Substitutions in a minibinder for an oyster gamma-glutamylcyclotransferase family protein

A surface that mixes aromatic rings with carboxylates sets a binder two competing tasks: covering the rings, and leaving the charges with either water or a polar partner. That was the problem posed by our site, on a gamma-glutamylcyclotransferase family protein from the oysters, Ostreidae.

The target had this sequence: MYRIFVYGTLKNGQPNPFRLMDPGTGTTLFIGVGQTVEKYPLVIERSWNMPCLLHVPGTGWHVKGKIYDVDDEKMKFLDYFEDHPEMYTRTVISAEYTNSKDTQCSDSDSQSNAPKSKENKPNTRSECWCYFYNDRESVRDLPHIDVYDSKGDHGLEYDASIDAEFDEDKKS

The starting design was a 77-residue minibinder: GSSDFRVYRNDDGNVVIVDPKGRRVTLPREDALYLPAPVYAMIVRAAFRGLGTEPDEDLLRRLMRKARRVVRAREAQ

Predicted structure:
């Protein structure tokens, strides 16, 4: 199993979450919600409205995201999905996650064994694979953000092809 | 119009893109289903550049939308 940190369109609530969770491309296990230990620039590229994380440690913000464990098959799929190493390069980073009792412990089936008498649940640190955008020069001057949200004033539609009408032009 | 590209799904379920001169590229259906927009656009551009056509960015976006719709249209009842 490989541990990965996801900050972009693969997160829940965006057009591609089924690609990460699809059992047809391998096994994925949700670990938690967290952030990067180092600061990194995260920007939204304007031509395609896509999130770009830049490997410039110490600049930007502690980027918020989700942590997953994936098998070898899923990792090969993610390399394909990210066009690694041409468009994105994966690198090991340090991430920390909070024990999110609501989201993680309520993964509806596996809780209820332990009473709620836990002590504390400080952030746990893990090394994670993370995909960084290669073409830093093309996005150099864009504003840095700490969390990607595909809706909002700063972002445009990432994928707007869903609601377009199917009628082909019939020139007769 | 006459300058439009055509996009359809062949019998194997793969995407065929035909330029105005009748030249064609066939791409796997999974590329349209799973690749992010910028990656798919780069693959389509490279394929037509090898044939002597270089679609601009607006055309690439349109071709992508058509390709995705063609492979996803099975959800229509």
């Amino acid at each position: 199993m490989y541990r990965i940190f996801v900050y972009g369109t693969l997160k829940n609530g965006q057009p591609n979450p089924f690609r990460l969770m699809d059992p047809g491309t391998g096994t994925t296990l949700f670990i938690g919600v967290g952030q990067t230990v180092e600061k990194y620039p995260l920007v939204i590229e304007r031509s395609w409205n896509m999130p770009c994380l830049l490997h410039v440690p110490g600049t930007g913000w502690h980027v918020k995201g989700k942590i997953y464990d994936v098998d070898d098959e899923k990792m090969k799929f993610l390399d394909y999905f990210e066009d690694h190493p041409e468009m994105y390069t994966r690198t090991v980073i340090s991430a920390e996650y909070t024990n999110s009792k609501d989201t993680q412990c309520s993964d509806s089936d596996s809780q209820s064994n332990a009473p709620k008498s836990k002590e504390n649940k400080p952030n746990t640190r893990s090394e994670c694979w993370c995909y960084f955008y290669n073409d830093r020069e093309s996005v150099r001057d864009l504003p840095h953000i700490d969390v990607y949200d595909s809706k909002g004033d700063h972002g445009l539609e990432y994928d707007a092809s869903i609601d377009a009408e199917f009628d082909e032009d019939k020139k007769s | 119009g006459s300058s439009d590209f055509r996009v359809y799904r062949n019998d194997d379920g793969n995407v065929v893109i035909v330029d105005p001169k009748g030249r064609r590229v066939t791409l796997p259906r999974e590329d349209a289903l799973y690749l992010p927009a910028p990656v798919y656009a780069m693959i389509v551009r490279a394929a037509f550049r090898g044939l002597g056509t270089e679609p601009d960015e607006d055309l690439l976006r349109r071709l992508m939308r058509k390709a995705r719709r063609v492979v996803r249209a099975r959800e229509a009842q």

Every structure here was predicted, and every verdict on binding was computed from those structures rather than measured.

In the starting model, the binder's first helix and the following loop met Tyr80 and Phe81 of the target. Its second helix lay against target Trp48, Met50, Asp83 and Met87, and its third reached Ser47, Trp48, Asp159 and Phe166. Each mutant was made from the best design so far, which I'll call the parent, and every substitution was in the binder.

We begin in the second helix, with alanine 46 to arginine. The predicted change in binding was a large increase. The alanine had made no lasting contact with the target, whereas the arginine formed a salt bridge with target Asp83 and rested against Glu86. Binder Leu35 also gained contact with target Phe81. The likely explanation is that a long, positive side chain reached an acidic patch that a methyl group could not. This mutant became the parent.

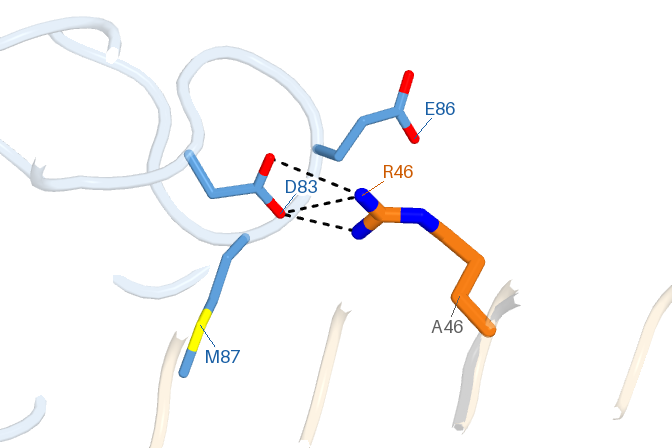
Alanine 46 to arginine, with the old binder laid onto the new pose, showing the old side chain in gray, the new one in orange, and target Asp83, Glu86 and Met87 in blue. The close-ups each come from a single predicted structure, whose polar contacts are dashed; the text follows the consensus of the predictions, so the two can differ.

Next came methionine 64 to valine, in the third helix. Its predicted affinity came out ahead of the parent's. Although the methionine had touched target Trp48 in the starting model, it had no consistent contact in this parent, and neither did the valine. The contacts therefore left the gain unexplained. Val64 was carried forward with Arg46.

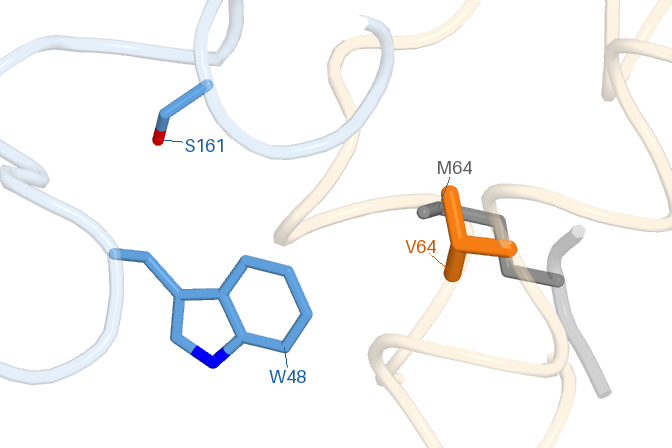
Methionine 64 to valine, with target Trp48 and Ser161.

The following mutant combined valine 39 to proline, alanine 41 to phenylalanine and arginine 69 to lysine. The computed effect on binding was strongly unfavorable. In the second helix, Val39 had nestled against target Asp83 and Met87, but proline only grazed them and Phe81. Phe41 still met target Trp48, while Lys69, in the third helix, lost the arginine's contact with target Phe166. The binder shifted, losing hydrogen bonds to target Tyr80 and Trp48. Proline may have strained the backbone, or the new ring crowded the interface, but this mutant could not separate those possibilities.

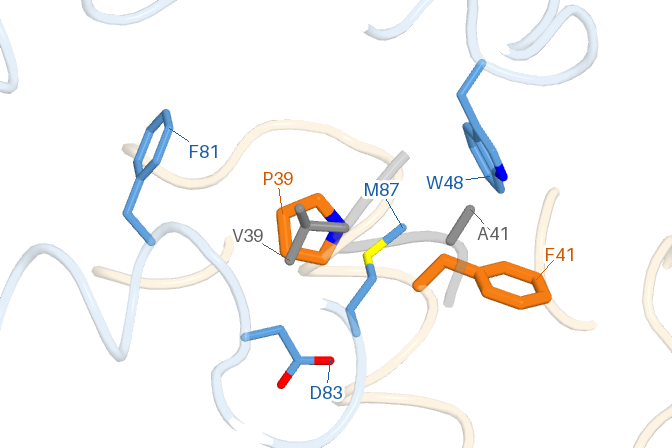
Valine 39 to proline and alanine 41 to phenylalanine, with target Trp48, Phe81, Asp83 and Met87.

With glutamate 30 to tyrosine, leucine 35 to isoleucine and arginine 46 to tyrosine, predicted affinity for the target worsened sharply. In the parent, the backbone of first-helix Glu30 hydrogen-bonded to target Tyr80, loop residue Leu35 covered target Tyr80 and Phe81, and Arg46 held its salt bridge. The mutant could not be placed reliably on the target, so I cannot say what replaced those contacts.

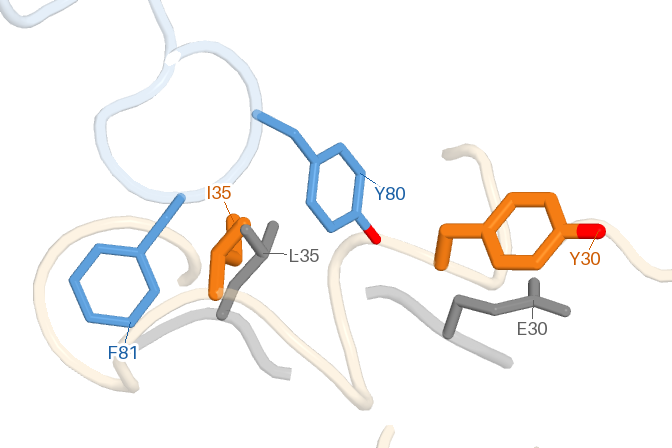
Leucine 35 to isoleucine and glutamate 30 to tyrosine, with target Tyr80 and Phe81.

After leucine 35 to tryptophan, arginine 65 to histidine and arginine 72 to histidine, modelled binding was far worse than the parent's. On the third helix, Arg65 had touched target Ile162 and hydrogen-bonded to its backbone, while Arg72 had formed a salt bridge with target Asp163. Histidine is shorter and mostly neutral, and tryptophan may have been too bulky for the leucine's place. Those remain guesses, because again no trustworthy arrangement of the complex emerged.

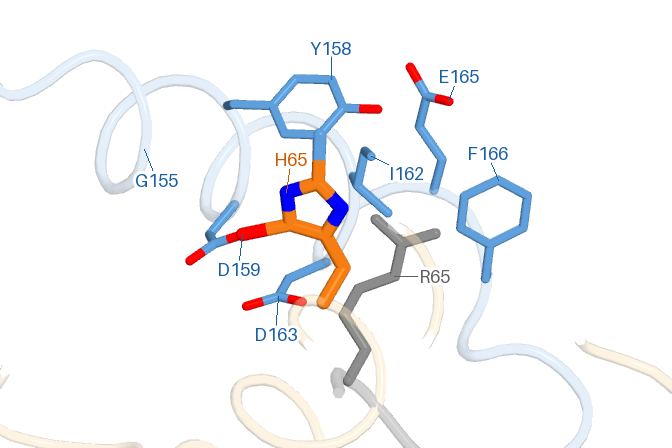
Arginine 65 to histidine, with target residues including Asp159, Ile162, Asp163 and Glu165.

Back in the second helix, the alanine 41 to lysine mutant was expected to bind much less avidly than the parent. The alanine had sat against target Trp48, which the lysine hardly brushed. Binder Glu57 also lost its hydrogen bond to that tryptophan and its contact with target Ser47. I would infer that a small side chain suited this spot, a reading consistent with the earlier mutant that carried phenylalanine here.

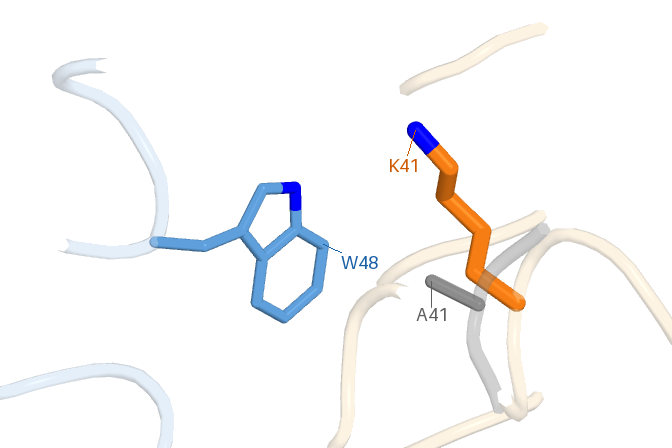
Alanine 41 to lysine, with target Trp48.

For arginine 61 to glutamate, in the third helix, the computed change in binding was a decrease. Arginine had contacted target Ser47 and Trp48 and hydrogen-bonded to the serine's backbone. Glutamate kept only the tryptophan contact, and elsewhere the backbone of binder Leu33 lost its hydrogen bond to target Arg19. A carboxylate cannot donate a hydrogen bond as arginine does, which plausibly accounted for some of the cost.

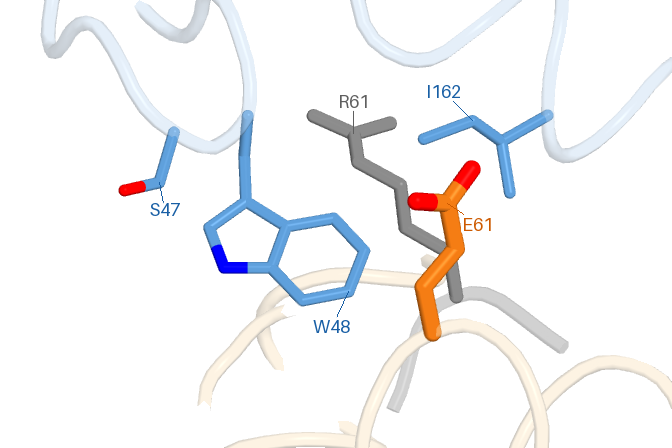
Arginine 61 to glutamate, with target Ser47, Trp48 and Ile162.

Another mutant carried tyrosine 34 to isoleucine, leucine 35 to valine and leucine 60 to tyrosine. Its predicted affinity came out behind the parent's. At position 34, in the first helix, isoleucine kept the contact with target Arg19 and added Phe77 and Tyr80. The shorter Val35 held target Tyr80 but lost Phe81, and position 60, in the third helix, only skimmed target Trp48 either way. The salt bridge from binder Arg68 to target Asp163 also disappeared. These losses may have outweighed the new packing, though no single substitution could be blamed.

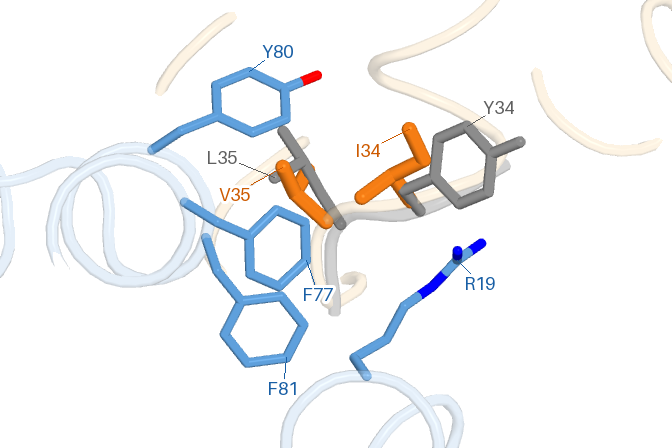
Tyrosine 34 to isoleucine and leucine 35 to valine, with target Arg19, Phe77, Tyr80 and Phe81.

Arginine 46 to tyrosine was then tried alone, and its predicted effect was strongly unfavorable. The salt bridge to target Asp83 and the contact with Glu86 vanished, and tyrosine found no stable partner. Since neither small alanine nor large tyrosine engaged this patch, positive charge with reach seemed to matter more than bulk. This substitution could also have been enough to explain the earlier triple mutant that contained it.

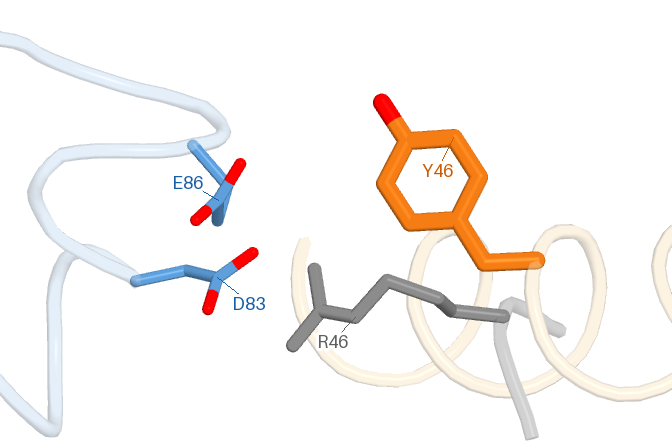
Arginine 46 to tyrosine, with target Asp83 and Glu86.

With tyrosine 34 to methionine, methionine 42 to serine and arginine 61 to lysine, computed affinity improved. Position 34 traded its contact with target Arg19 for one with Phe77, a reasonable partner for a flexible, nonpolar methionine. Ser42, in the second helix, still touched target Met87. Lys61 gave up packing against target Ser47 but preserved the hydrogen bond to its backbone and the contact with Trp48. The credit belonged to the set as a whole, and all three substitutions passed into the new parent.

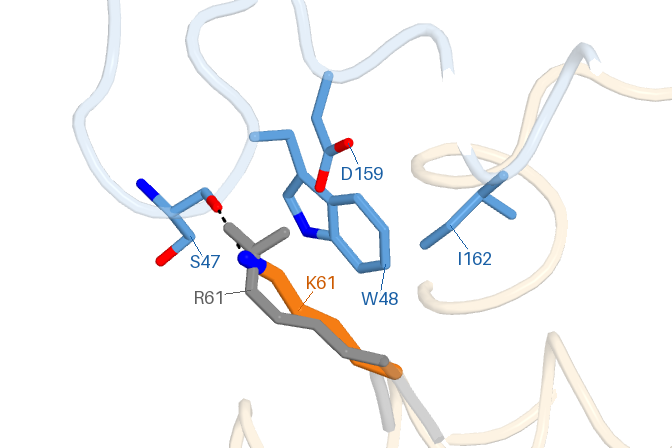
Arginine 61 to lysine, with target Ser47, Trp48, Asp159 and Ile162.

After alanine 37 to glycine, valine 39 to threonine and lysine 61 to glutamate, predicted binding was far worse than that of this parent. Ala37, in the second helix, had touched target Trp48 and Ile162, with its backbone hydrogen-bonded to Asp163; glycine retained only a glancing contact with the tryptophan. Thr39 kept target Asp83 and gained a hydrogen bond to the Phe81 backbone, but lost Met87. Glu61 again lacked the bond to target Ser47, and the binder moved. Glutamate had been costly alone, so it probably contributed, perhaps alongside the lost nonpolar packing.

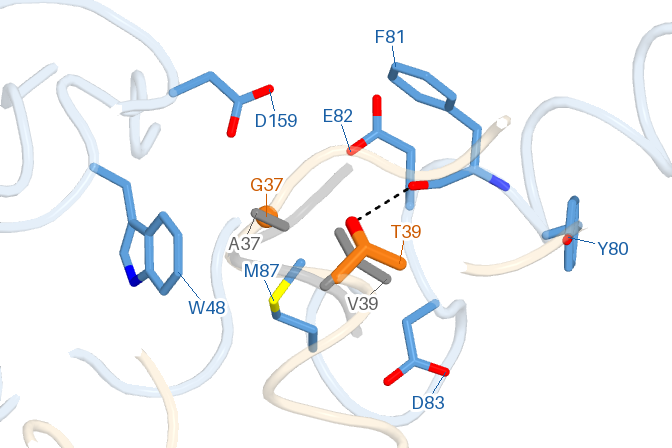
Valine 39 to threonine and alanine 37 to glycine, with target residues including Trp48, Phe81, Asp83 and Met87.

The isoleucine 43 to lysine mutant was expected to bind about as avidly as the parent. Both side chains leaned from the second helix onto target Asp83, but the lysine formed no salt bridge. Simply putting a positive charge near an acid was apparently not enough, and the parent kept its isoleucine.

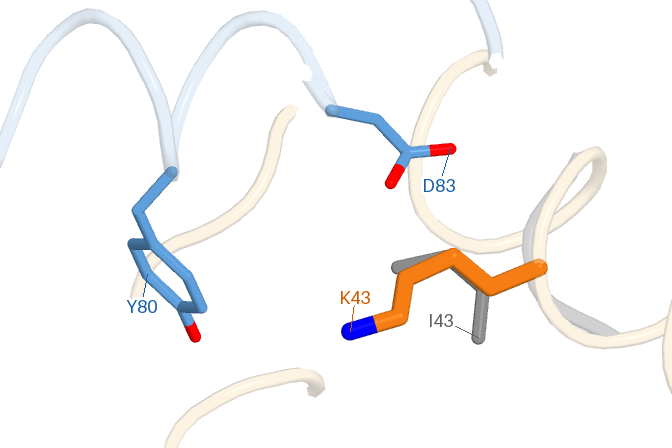
Isoleucine 43 to lysine, with target Tyr80 and Asp83.

For glutamate 57 to histidine, in the third helix, the modelled change in binding was a decrease. Glutamate had touched target Ser47 and hydrogen-bonded to Trp48. Histidine touched both, but bonded to the serine instead. Elsewhere, binder Arg65 gained a salt bridge to target Glu165, while binder Ile43 came away from target Asp83. The bond to the tryptophan may have been worth more than its replacements.

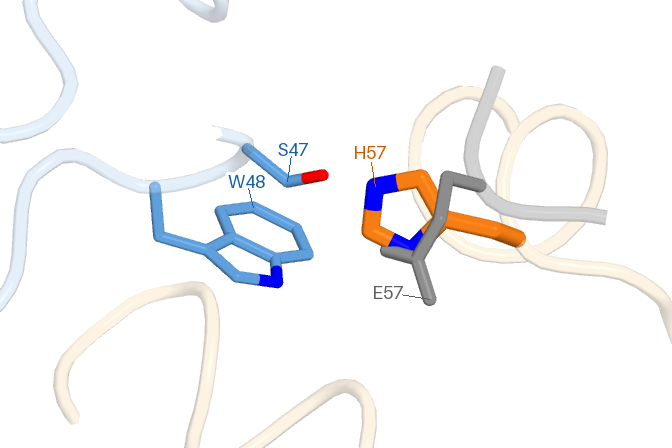
Glutamate 57 to histidine, with target Ser47 and Trp48.

Lysine 21 to aspartate reversed a charge in a binder loop, and its predicted affinity came out about even with the parent's. Neither residue engaged the target steadily, which probably explained the indifference. Binder Ala37 lost contact with target Ile162 at no evident cost. The substitution was not kept.

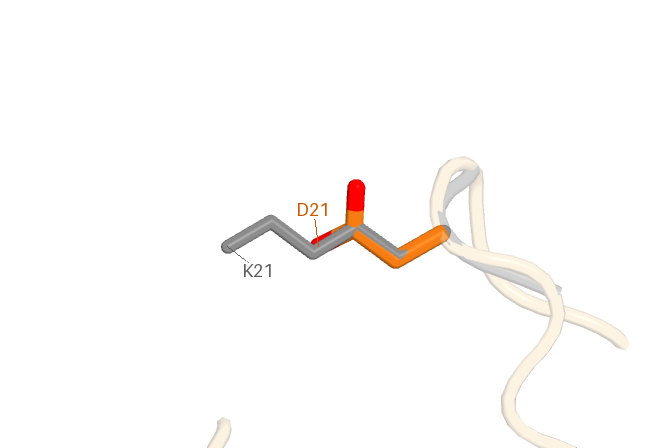
Lysine 21 to aspartate, with no target residue near enough to draw.

With glycine 50 to glutamate, in the second helix, computed affinity was essentially maintained. This position had no regular partner on the target before or after, so the added carboxylate presumably had little to act on. The parent stayed as it was.

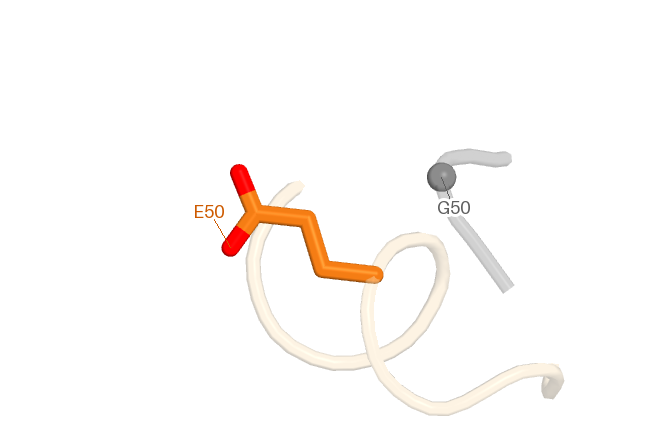
Glycine 50 to glutamate, with no target residue close enough to appear.

After lysine 61 to valine, predicted binding was worse than the parent's. Valine still lay against target Trp48, but its side chain could offer no hydrogen bond to the Ser47 backbone. Binder Ala37 and Ile43 also lost their respective contacts with target Ile162 and Asp83. Neutral valine and acidic glutamate had now both fallen short here, suggesting that the position needed a long, positive hydrogen-bond donor. Lysine was retained.

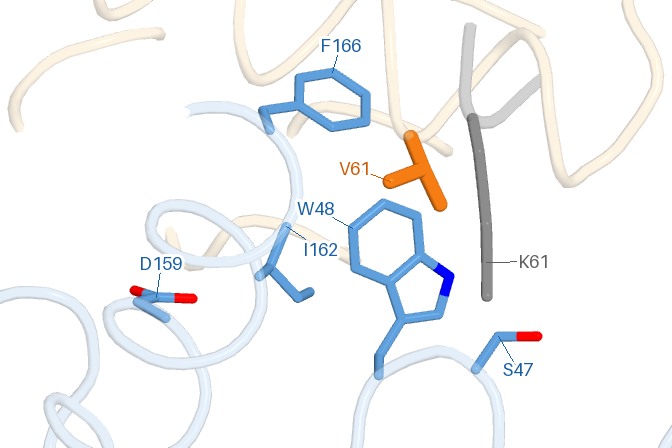
Lysine 61 to valine, with target Ser47, Trp48, Asp159, Ile162 and Phe166.

The best design overall therefore carried tyrosine 34 to methionine, methionine 42 to serine, alanine 46 to arginine, arginine 61 to lysine and methionine 64 to valine. Its interface was modelled with confidence, and it was predicted to bind far better than the starting design.

Its sequence was: GSSDFRVYRNDDGNVVIVDPKGRRVTLPREDALMLPAPVYASIVRRAFRGLGTEPDEDLLKRLVRKARRVVRAREAQ

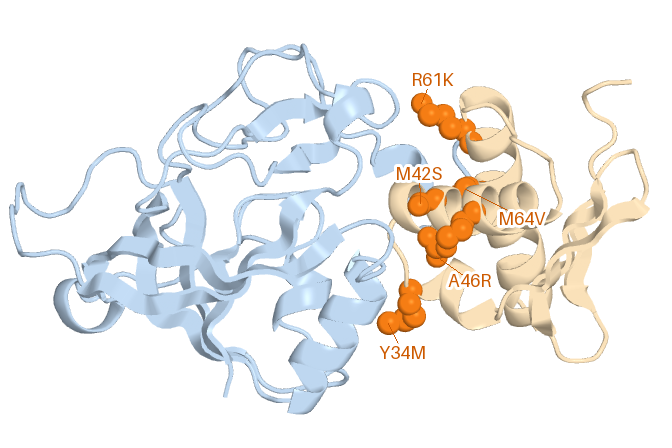
The whole final complex, with the target in pale blue, the binder in pale orange, and side chains that differ from the start as orange spheres.

So what did this target want from a binder? Most clearly, the predictions favored arginine at binder position 46, reaching target Asp83 and Glu86. Around target Trp48, they favored a small alanine at binder position 41, a hydrogen-bonding glutamate at 57, and lysine or arginine at 61 to bond with the target's Ser47 backbone.

With less certainty, since these positions changed only in combination, they favored binder Leu35 across target Tyr80 and Phe81, compact nonpolar side chains at binder positions 37 and 39, and third-helix arginines facing target Ile162 and Asp163. Binder Met34 and Ser42 were supported only together with Lys61, and Val64 helped for reasons the contacts did not reveal.

The predictions argued against losing the salt bridge at binder position 46, putting a long or bulky side chain at 41, or giving up the hydrogen bonds from 57 to the target's tryptophan and from 61 to its backbone. Charge changes at binder positions 21, 43 and 50, which made no new salt bridge to the target, brought no predicted gain.